Scientist: The target is an archaeal Toprim domain-containing protein: MTKSKMSSRELERAEYFIKFIDELKIENRDNDLLILVEGKNDILALRLLGFEGPIKPIKGKRLPDLIDEILLEYSRVLILSDWDVEGERLYKKIKFLLESYGIKVEDRYRKEIKSFAKKDVKDVEGLYVYVSGLKSKTRANI

The starting nanobody is: QVQLVESGGGLVQAEGSLRLSCLVSGDDIAESNLGWYRQAPGKQREFVARILPTGFLLYADSVRGRFTISKDNSKKTLYLQMGSLQPEDTAVYYCRLSSRRSYWGQGTQVTVSS

Modelled complex:
Amino acid sequence: MTKSKMSSRELERAEYFIKFIDELKIENRDNDLLILVEGKNDILALRLLGFEGPIKPIKGKRLPDLIDEILLEYSRVLILSDWDVEGERLYKKIKFLLESYGIKVEDRYRKEIKSFAKKDVKDVEGLYVYVSGLKSKTRANI
Amino acid sequence: QVQLVESGGGLVQAEGSLRLSCLVSGDDIAESNLGWYRQAPGKQREFVARILPTGFLLYADSVRGRFTISKDNSKKTLYLQMGSLQPEDTAVYYCRLSSRRSYWGQGTQVTVSS
């Protein structure tokens, strides 16, 4: 039962991803990056990860009202809808609407999370669990 | 280094007109997010008008029909033409350029007397 220990390569990858998340937190706090998530539980999950900047839920608002709010104040948006079929459809719809007005949708963070975590992360709540697990394992690998 | 300098503020009578200018240095404004915001004493800064990179224009309801936002890319200047001014328009007006981060000017005072 040693599956929780990481090889040296796995440790380096885990530390890279933890650092990647830390850099994303800085973009959200300091560099005008609005993060869209599906619901209020996803907001809580990001706050527990230490995200301090603007986060808005997609659910609970009519889409045109959400878009109007974004257009008044934001120029850069990261869309972290669920990484399933419905979440990808929602991502594409919101991305299309925002880009039609010239709002920059930052795709690389969403893509990097999916590429790194693959099947282990399906939503933002899962991202919190995943990152917490990586941090626990890297400390155990001292 | 991006810098924004507002000018054109001043004292004007109600129903008067004023044109604010914002000179941008250190960047090209052709495809930038550009906007005007204002802050009255004791109030939070509020949105006035914005030009999106696609050319769409946005206005606060309180100024729609009275104010016109525009720009001149060759002069690297953002404008706010303010007409039918009322005392409630009294505020410090700030221009903003948004890219990876926001850049703000120092502000220019507009005072509308009755």
């Amino acid at each position: 039962m040693t599956k929780s220990k990481m090889s040296s390569r796995e440790l380096e990858r885990a530390e890279y991803f933890i650092k990647f998340i830390d850099e994303l937190k800085i973009e959200n706090r300091d560099n005008d990056l609005l993060i869209l998530v599906e619901g209020k539980n996803d907001i809580l999950a990001l706050r527990l990860l230490g995200f301090e900047g603007p986060i808005k839920p997609i659910k609970g608002k009519r889409l045109p009202d959400l878009i109007d709010e974004i257009l008044l104040e934001y120029s850069r948006v990261l869309i972290l809808s669920d990484w399933d079929v419905e979440g990808e459809r929602l991502y594409k719809k919101i991305k299309f609407l925002l880009e039609s007005y010239g709002i920059k949708v930052e795709d690389r963070y969403r893509k990097e999370i999916k590429s790194f975590a693959k099947k282990d992360v399906k939503d933002v709540e899962g991202l919190y669990v995943y990152v917490s697990g990586l941090k626990s394992k890297t400390r155990a690998n001292i | 280094q991006v810098q924004l300098v507002e000018s054109g503020g001043g004292l004007v009578q109600a129903e008067g007109s004023l044109r604010l200018s914002c000179l941008v240095s250190g960047d090209d404004i052709a495809e930038s997010n550009l906007g005007w915001y204002r802050q009255a004493p004791g109030k939070q800064r509020e949105f006035v008008a914005r030009i999106l990179p696609t050319g769409f224009l946005l206005y606060a309801d309180s100024v729609r029909g009275r104010f016109t936002i525009s720009k001149d890319n060759s002069k690297k200047t953002l404008y706010l033409q303010m007409g039918s001014l009322q005392p409630e328009d009294t505020a410090v007006y700030y221009c903003r350029l948004s890219s990876r981060r926001s850049y703000w000017g120092q502000g220019t005072q507009v005072t509308v007397s009755s």

Colleague: None of these binders has been made or tested, so every structure and binding effect is a prediction.

Scientist: What does the first step, N33H+L58D, do?

Colleague: The binder's Asn33, in CDR1, rests against the target's Ser75, and its Leu58, in CDR2, against the target's Leu71. Predicted affinity decreases sharply, and the starting design stays. No reliable bound structure emerges. A charged aspartate probably suits a leucine neighbour poorly, but this step cannot separate the two replacements.

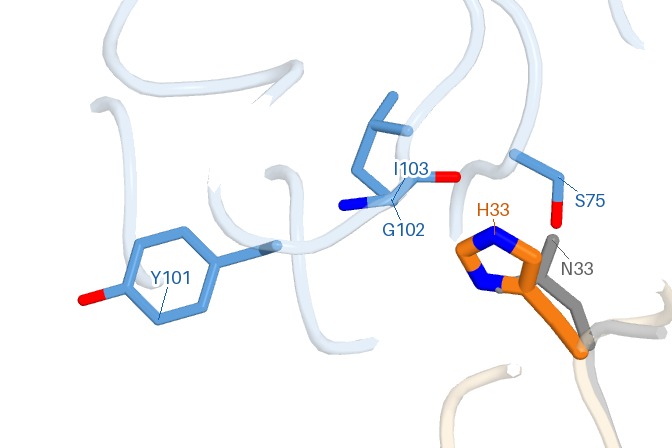
N33H is overlaid on the earlier design's pose near target Ser75, Tyr101, Gly102 and Ile103, with the old side chain gray, the new one orange and target residues blue. Dashes in these pictures mark polar contacts in a single prediction; some don't hold up in repeat predictions, and the text doesn't count them.

Scientist: What about R50S?

Colleague: Arg50, in CDR2, hydrogen-bonds to the target's Ser75 and to its backbone at Leu71 and Tyr74. Serine is predicted to impair binding severely and is dropped. The variant cannot be placed with confidence, but serine is probably too short to reach the backbone oxygens that arginine's broad guanidinium group can span.

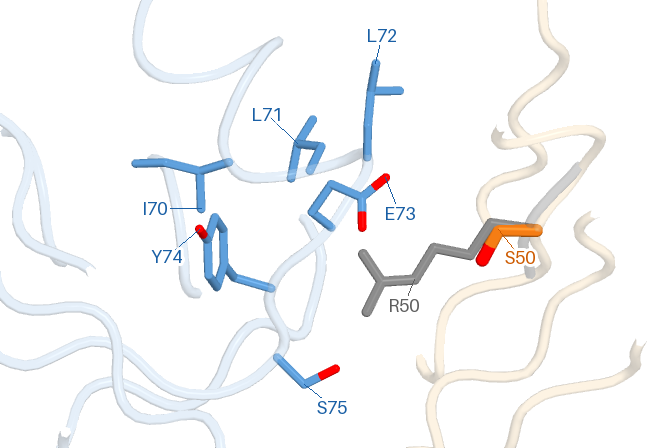
R50S is overlaid on the earlier design's pose beside target Ile70 through Ser75.

Scientist: How does N33S+R96K+R100Q+R101H fare?

Colleague: Asn33 touches target Ser75. In CDR3, Arg96 forms salt bridges with target Asp32 and Glu73, Arg100 pairs with target Glu27 and bonds through its backbone to target Arg76, and Arg101 hydrogen-bonds to target Asn31. Predicted affinity decreases, so the starting design stands. His101 keeps the Asn31 bond, but Lys96 loses the Glu73 salt bridge, and Ser33 and Gln100 only graze the target. Weaker pairing with this acidic patch is a plausible cause.

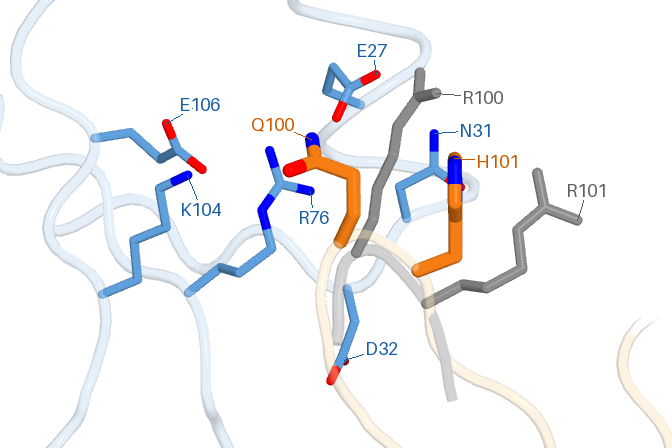
R100Q and R101H appear with target Glu27, Asn31, Asp32, Arg76, Lys104 and Glu106.

Scientist: And N33H+F56Y?

Colleague: Asn33 again starts against target Ser75, while Phe56, in CDR2, lies on target Tyr101. Predicted affinity increases, making this the best design so far. His33 hydrogen-bonds to the target's Ser75 and Gly102 backbone and presses against its Ile103, while Tyr56 keeps the old contact. The binder's Arg50 also gains contact with target Glu73, and its Leu58 with target Leu72. Histidine's ring, able both to pack and to bond, may explain the gain, though neither replacement is isolated.

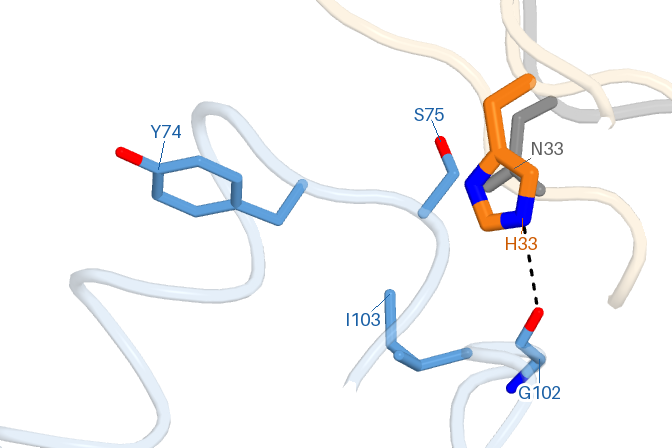
N33H is shown with target Tyr74, Ser75, Gly102 and Ile103.

Scientist: On that design, what does R50T do?

Colleague: Arg50 now lies along target Leu72 and Glu73, besides bonding to Ser75 and the nearby backbone. A large decrease in predicted affinity follows, and arginine stays. There is no trustworthy pose, but threonine, like serine, presumably lacks the reach.

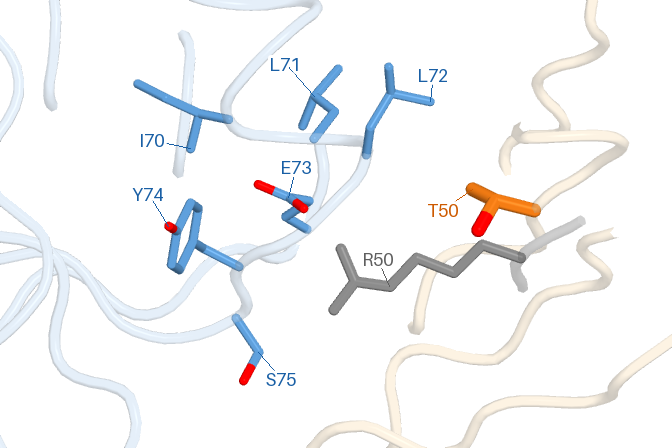
R50T is shown beside target Ile70 through Ser75.

Scientist: What happens with H33T?

Colleague: His33 spans the target's Ser75, Gly102 and Ile103. The replacement is predicted to impair binding, so histidine is kept. Thr33 only brushes Ser75, and the binder's Arg50 loses its bond to that serine. This isolates position 33 and suggests that a small polar side chain cannot fill the space as the ring does.

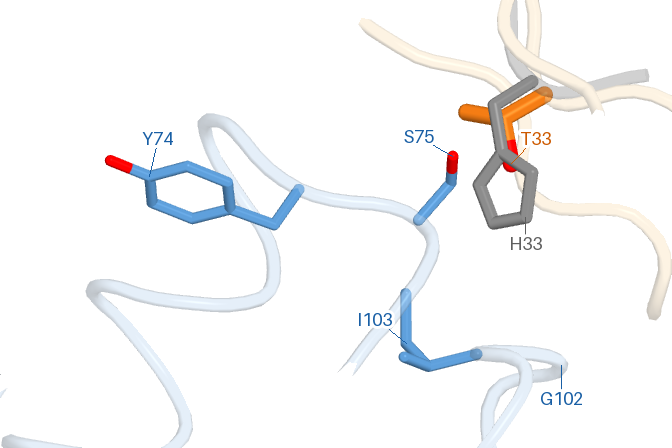
H33T appears with target Tyr74, Ser75, Gly102 and Ile103.

Scientist: How about Y56G+R101Q?

Colleague: The binder's Tyr56 sits against target Tyr101, and its Arg101 hydrogen-bonds to target Asn31. Predicted affinity decreases steeply, and neither replacement is carried forward. No dependable complex is modelled. Glycine removes packing surface and may loosen CDR2, while glutamine removes a charge, so either could contribute.

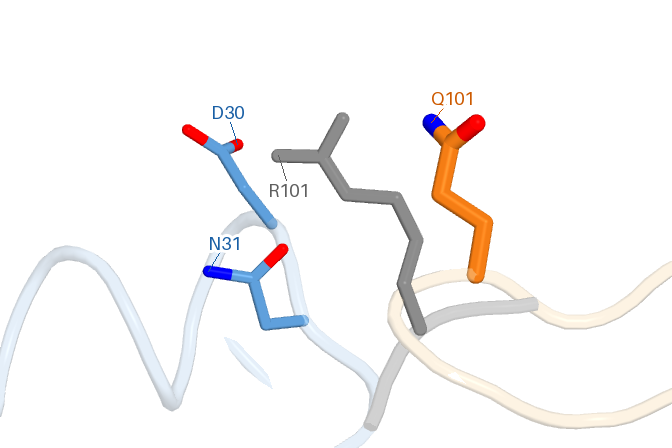
R101Q is shown with target Asp30 and Asn31.

Scientist: And R101S alone?

Colleague: This replaces the same CDR3 arginine, the partner of target Asn31. Predicted affinity decreases, and the arginine remains. Ser101 hardly reaches Asn31, the backbone of binder Arg100 loses its bond to target Arg76, and binder Arg50 leaves target Glu73. The long side chain may help seat the surrounding loop.

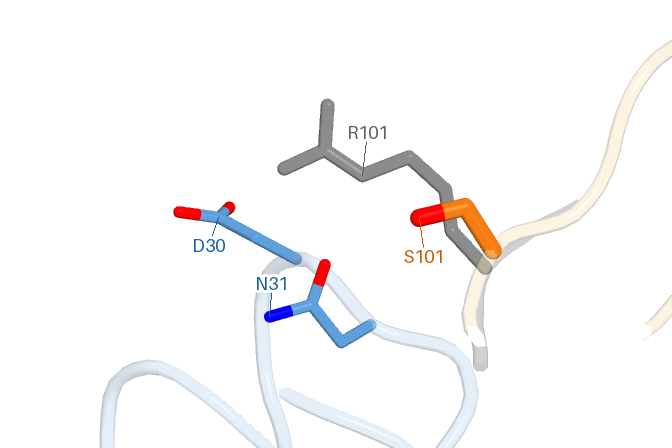
R101S is shown with target Asp30 and Asn31.

Scientist: What does P53V do?

Colleague: Pro53, in CDR2, only skims target Gly102 in this design. Valine is predicted to improve binding and joins the best design so far. Val53 fits against Gly102, probably because a branched hydrophobic group can cover the backbone that glycine leaves exposed. In CDR3, the Ser99 backbone gains a bond to target Ser75, and Arg100 settles against target Arg76. However, the binder's His33 and Arg50 lose their Ser75 bonds, and Arg50 its contact with target Glu73, so the effect is not purely local.

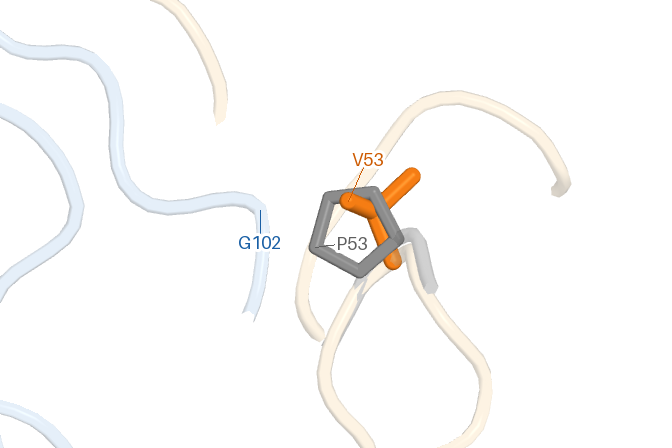
P53V appears next to target Gly102.

Scientist: What comes of T54I+G55N+Y56V+R100Y?

Colleague: In CDR2, Thr54 and Tyr56 touch target Tyr101, Thr54 also bonds to its backbone, and Gly55 has no lasting contact. Arg100 engages target Glu27 and Arg76. Predicted affinity is essentially unchanged, and the set is not adopted. Ile54 packs without the hydrogen bond, Asn55 and Val56 make no persistent contact, and Tyr100 bonds to Glu27 while lying against Arg76. Losses in CDR2 may offset a gain in CDR3.

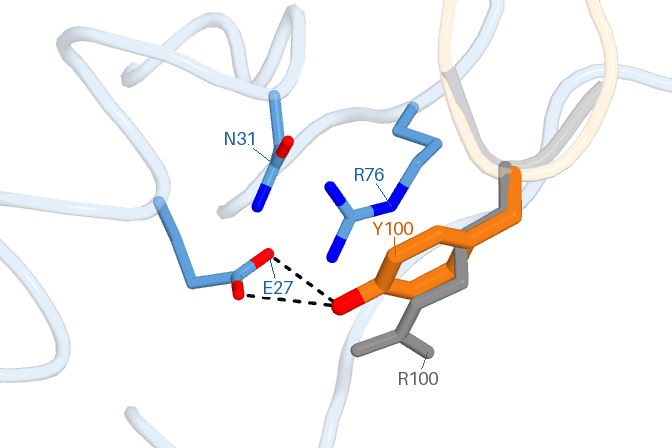
R100Y is shown with target Glu27, Asn31 and Arg76.

Scientist: And S99G?

Colleague: Ser99, in CDR3, bonds to target Ser75 through its backbone. Predicted binding holds about level, so serine stays. Gly99 makes the same bond, which suggests that the serine side chain adds little.

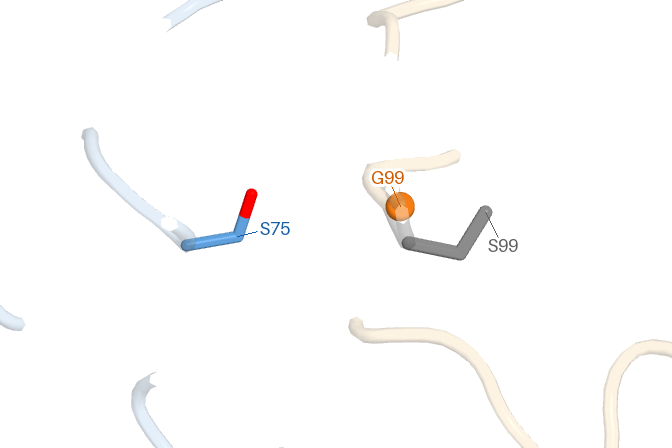
S99G appears beside target Ser75.

Scientist: How does L52F+L58E turn out?

Colleague: Both leucines belong to CDR2, with Leu52 against target Tyr101 and Leu58 against target Leu71 and Leu72. The pair is predicted to impair binding greatly and is discarded. Without a credible pose, the cause is uncertain. Glutamate brings charge to a hydrophobic patch, as aspartate does in the first step, and phenylalanine may crowd the target's tyrosine.

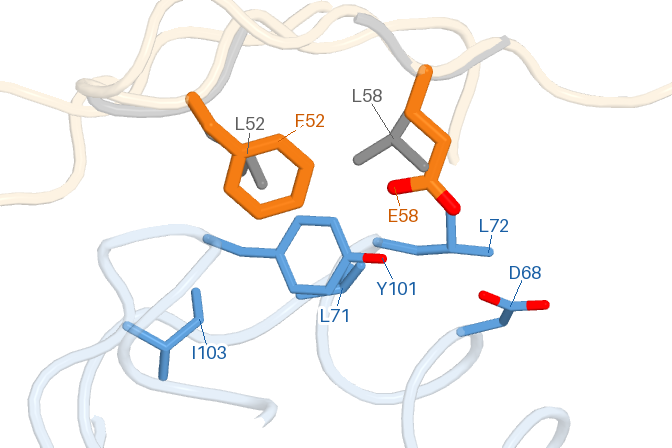
L52F and L58E are overlaid on the earlier design's pose near target Asp68, Leu71, Leu72, Tyr101 and Ile103.

Scientist: What about R50K+L52I+S99V+R101I?

Colleague: The binder's Arg50 bonds to the target backbone at Leu71 and Tyr74, Leu52 touches target Tyr101, Ser99 bonds to target Ser75, and Arg101 here just grazes target Asn31. Predicted affinity decreases heavily, leaving the best design so far unchanged. The bound arrangement is unresolved. Lysine keeps the charge but lacks arginine's spread of hydrogen-bond donors, which would fit the other results at position 50, although the accompanying replacements may also matter.

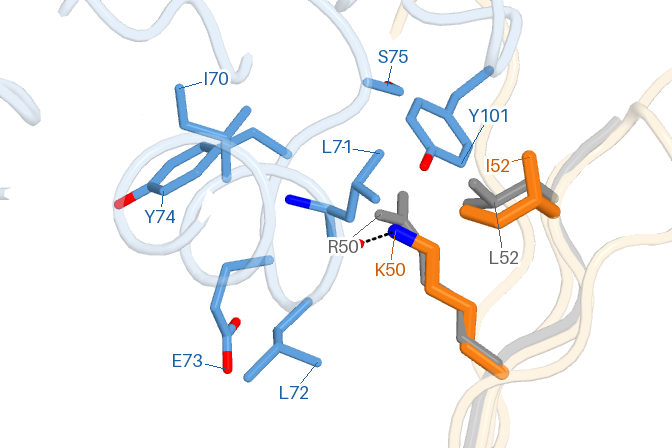
R50K and L52I are shown with target Ile70 through Ser75 and Tyr101.

Scientist: What does E31K+Y56T+S99G+R100Y do?

Colleague: Glu31, in CDR1, has no stable target contact. Tyr56 rests on target Tyr101, Ser99 bonds to target Ser75, and Arg100 pairs with target Glu27 while close to the target's positively charged Arg76. Predicted affinity increases, and all four enter the best design so far.

Tyr100 hydrogen-bonds to target Glu27 and Asn31, packs against both and Arg76, and keeps the backbone bond to Arg76. Thr56 still touches target Tyr101, Gly99 makes only glancing contact, and Lys31 has no steady partner. Tyrosine plausibly relieves charge repulsion while adding surface, but it also appears in an earlier, neutral step, so the credit belongs to the combination.

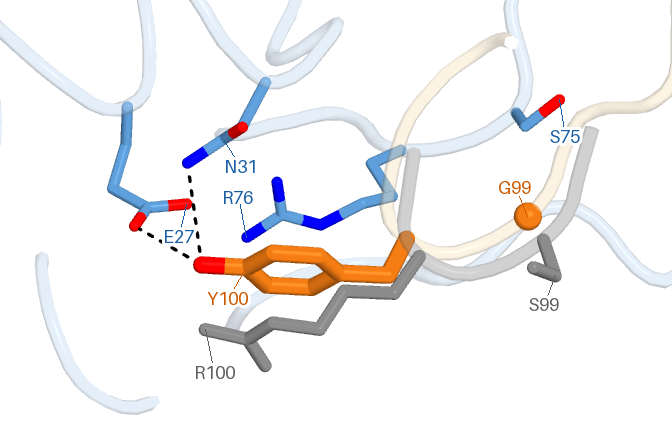
R100Y and S99G appear with target Glu27, Asn31, Ser75 and Arg76.

Scientist: And S102Y?

Colleague: The binder's Ser102, in CDR3, hydrogen-bonds to target Asp32 through both side chain and backbone. Tyrosine is predicted to impair binding and is not kept. It lies against target Asn31 and Asp32 without those bonds. The binder also loses Arg96's salt bridge to target Glu73, Tyr100's bond to target Asn31 and Thr54's bond to the target backbone. The bulky ring probably displaces a close polar fit.

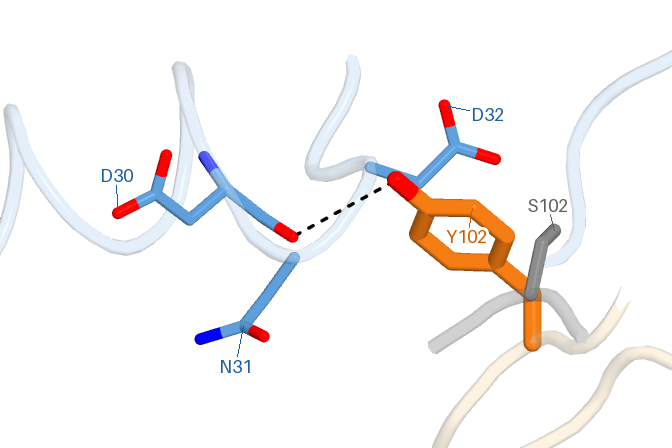
S102Y is shown with target Asp30, Asn31 and Asp32.

Scientist: What happens with L58Y?

Colleague: Leu58 nestles against target Leu71 and Leu72. Predicted affinity decreases sharply, so leucine stays. Tyr58 still touches both leucines, while binder Thr54 loses its bond to the backbone of target Tyr101. The ring may be too large, but these contacts do not explain so big a drop.

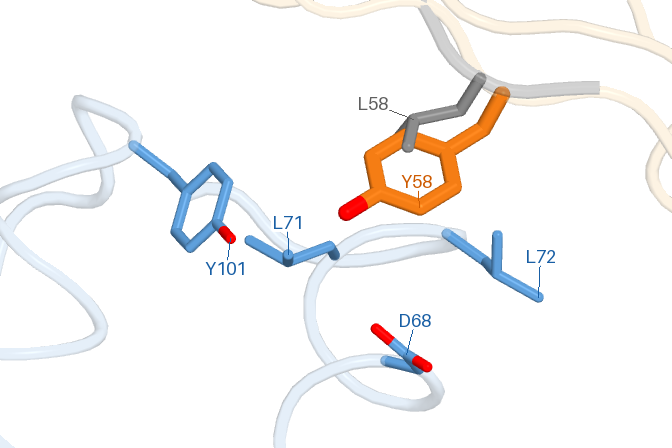
L58Y appears with target Asp68, Leu71, Leu72 and Tyr101.

Scientist: Which design is best overall?

Colleague: It carries E31K+N33H+P53V+F56T+S99G+R100Y, and its predicted affinity is far above the starting design's, with a confidently modelled interface. Its sequence is: QVQLVESGGGLVQAEGSLRLSCLVSGDDIAKSHLGWYRQAPGKQREFVARILVTGTLLYADSVRGRFTISKDNSKKTLYLQMGSLQPEDTAVYYCRLSGYRSYWGQGTQVTVSS

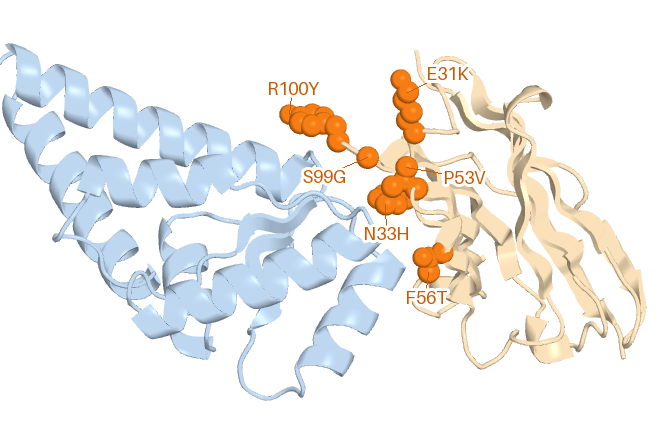
The whole final complex shows the target in pale blue, the binder in pale orange and the side chains that differ from the start as orange spheres.

Scientist: So what does this target want from a binder?

Colleague: The predictions favor arginine at binder position 50, reaching the target backbone at Leu71 and Tyr74. Around it, the binder's Leu58 covers target Leu71 and Leu72, and the unvaried framework residues Tyr37 and Phe47 also engage Leu72. Histidine at 33 and valine at 53 suit the surface around target Gly102, while the binder's Leu52, Thr54 and Thr56 meet target Tyr101.

In CDR3, they favor Arg96 facing target Asp32 and Glu73, Arg101 reaching target Asn31, and a small, hydrogen-bonding Ser102 beside Asp32. Tyr100 fits among target Glu27, Asn31 and Arg76, though its support comes from a combined step. Binder position 99 accepts serine or glycine, and 56 accommodates an aromatic ring or threonine.

They argue against short side chains at 50, threonine at 33, serine at 101, and tyrosine at 58 or 102. Acidic residues at 58 also look unfavorable, although they appear only alongside other replacements.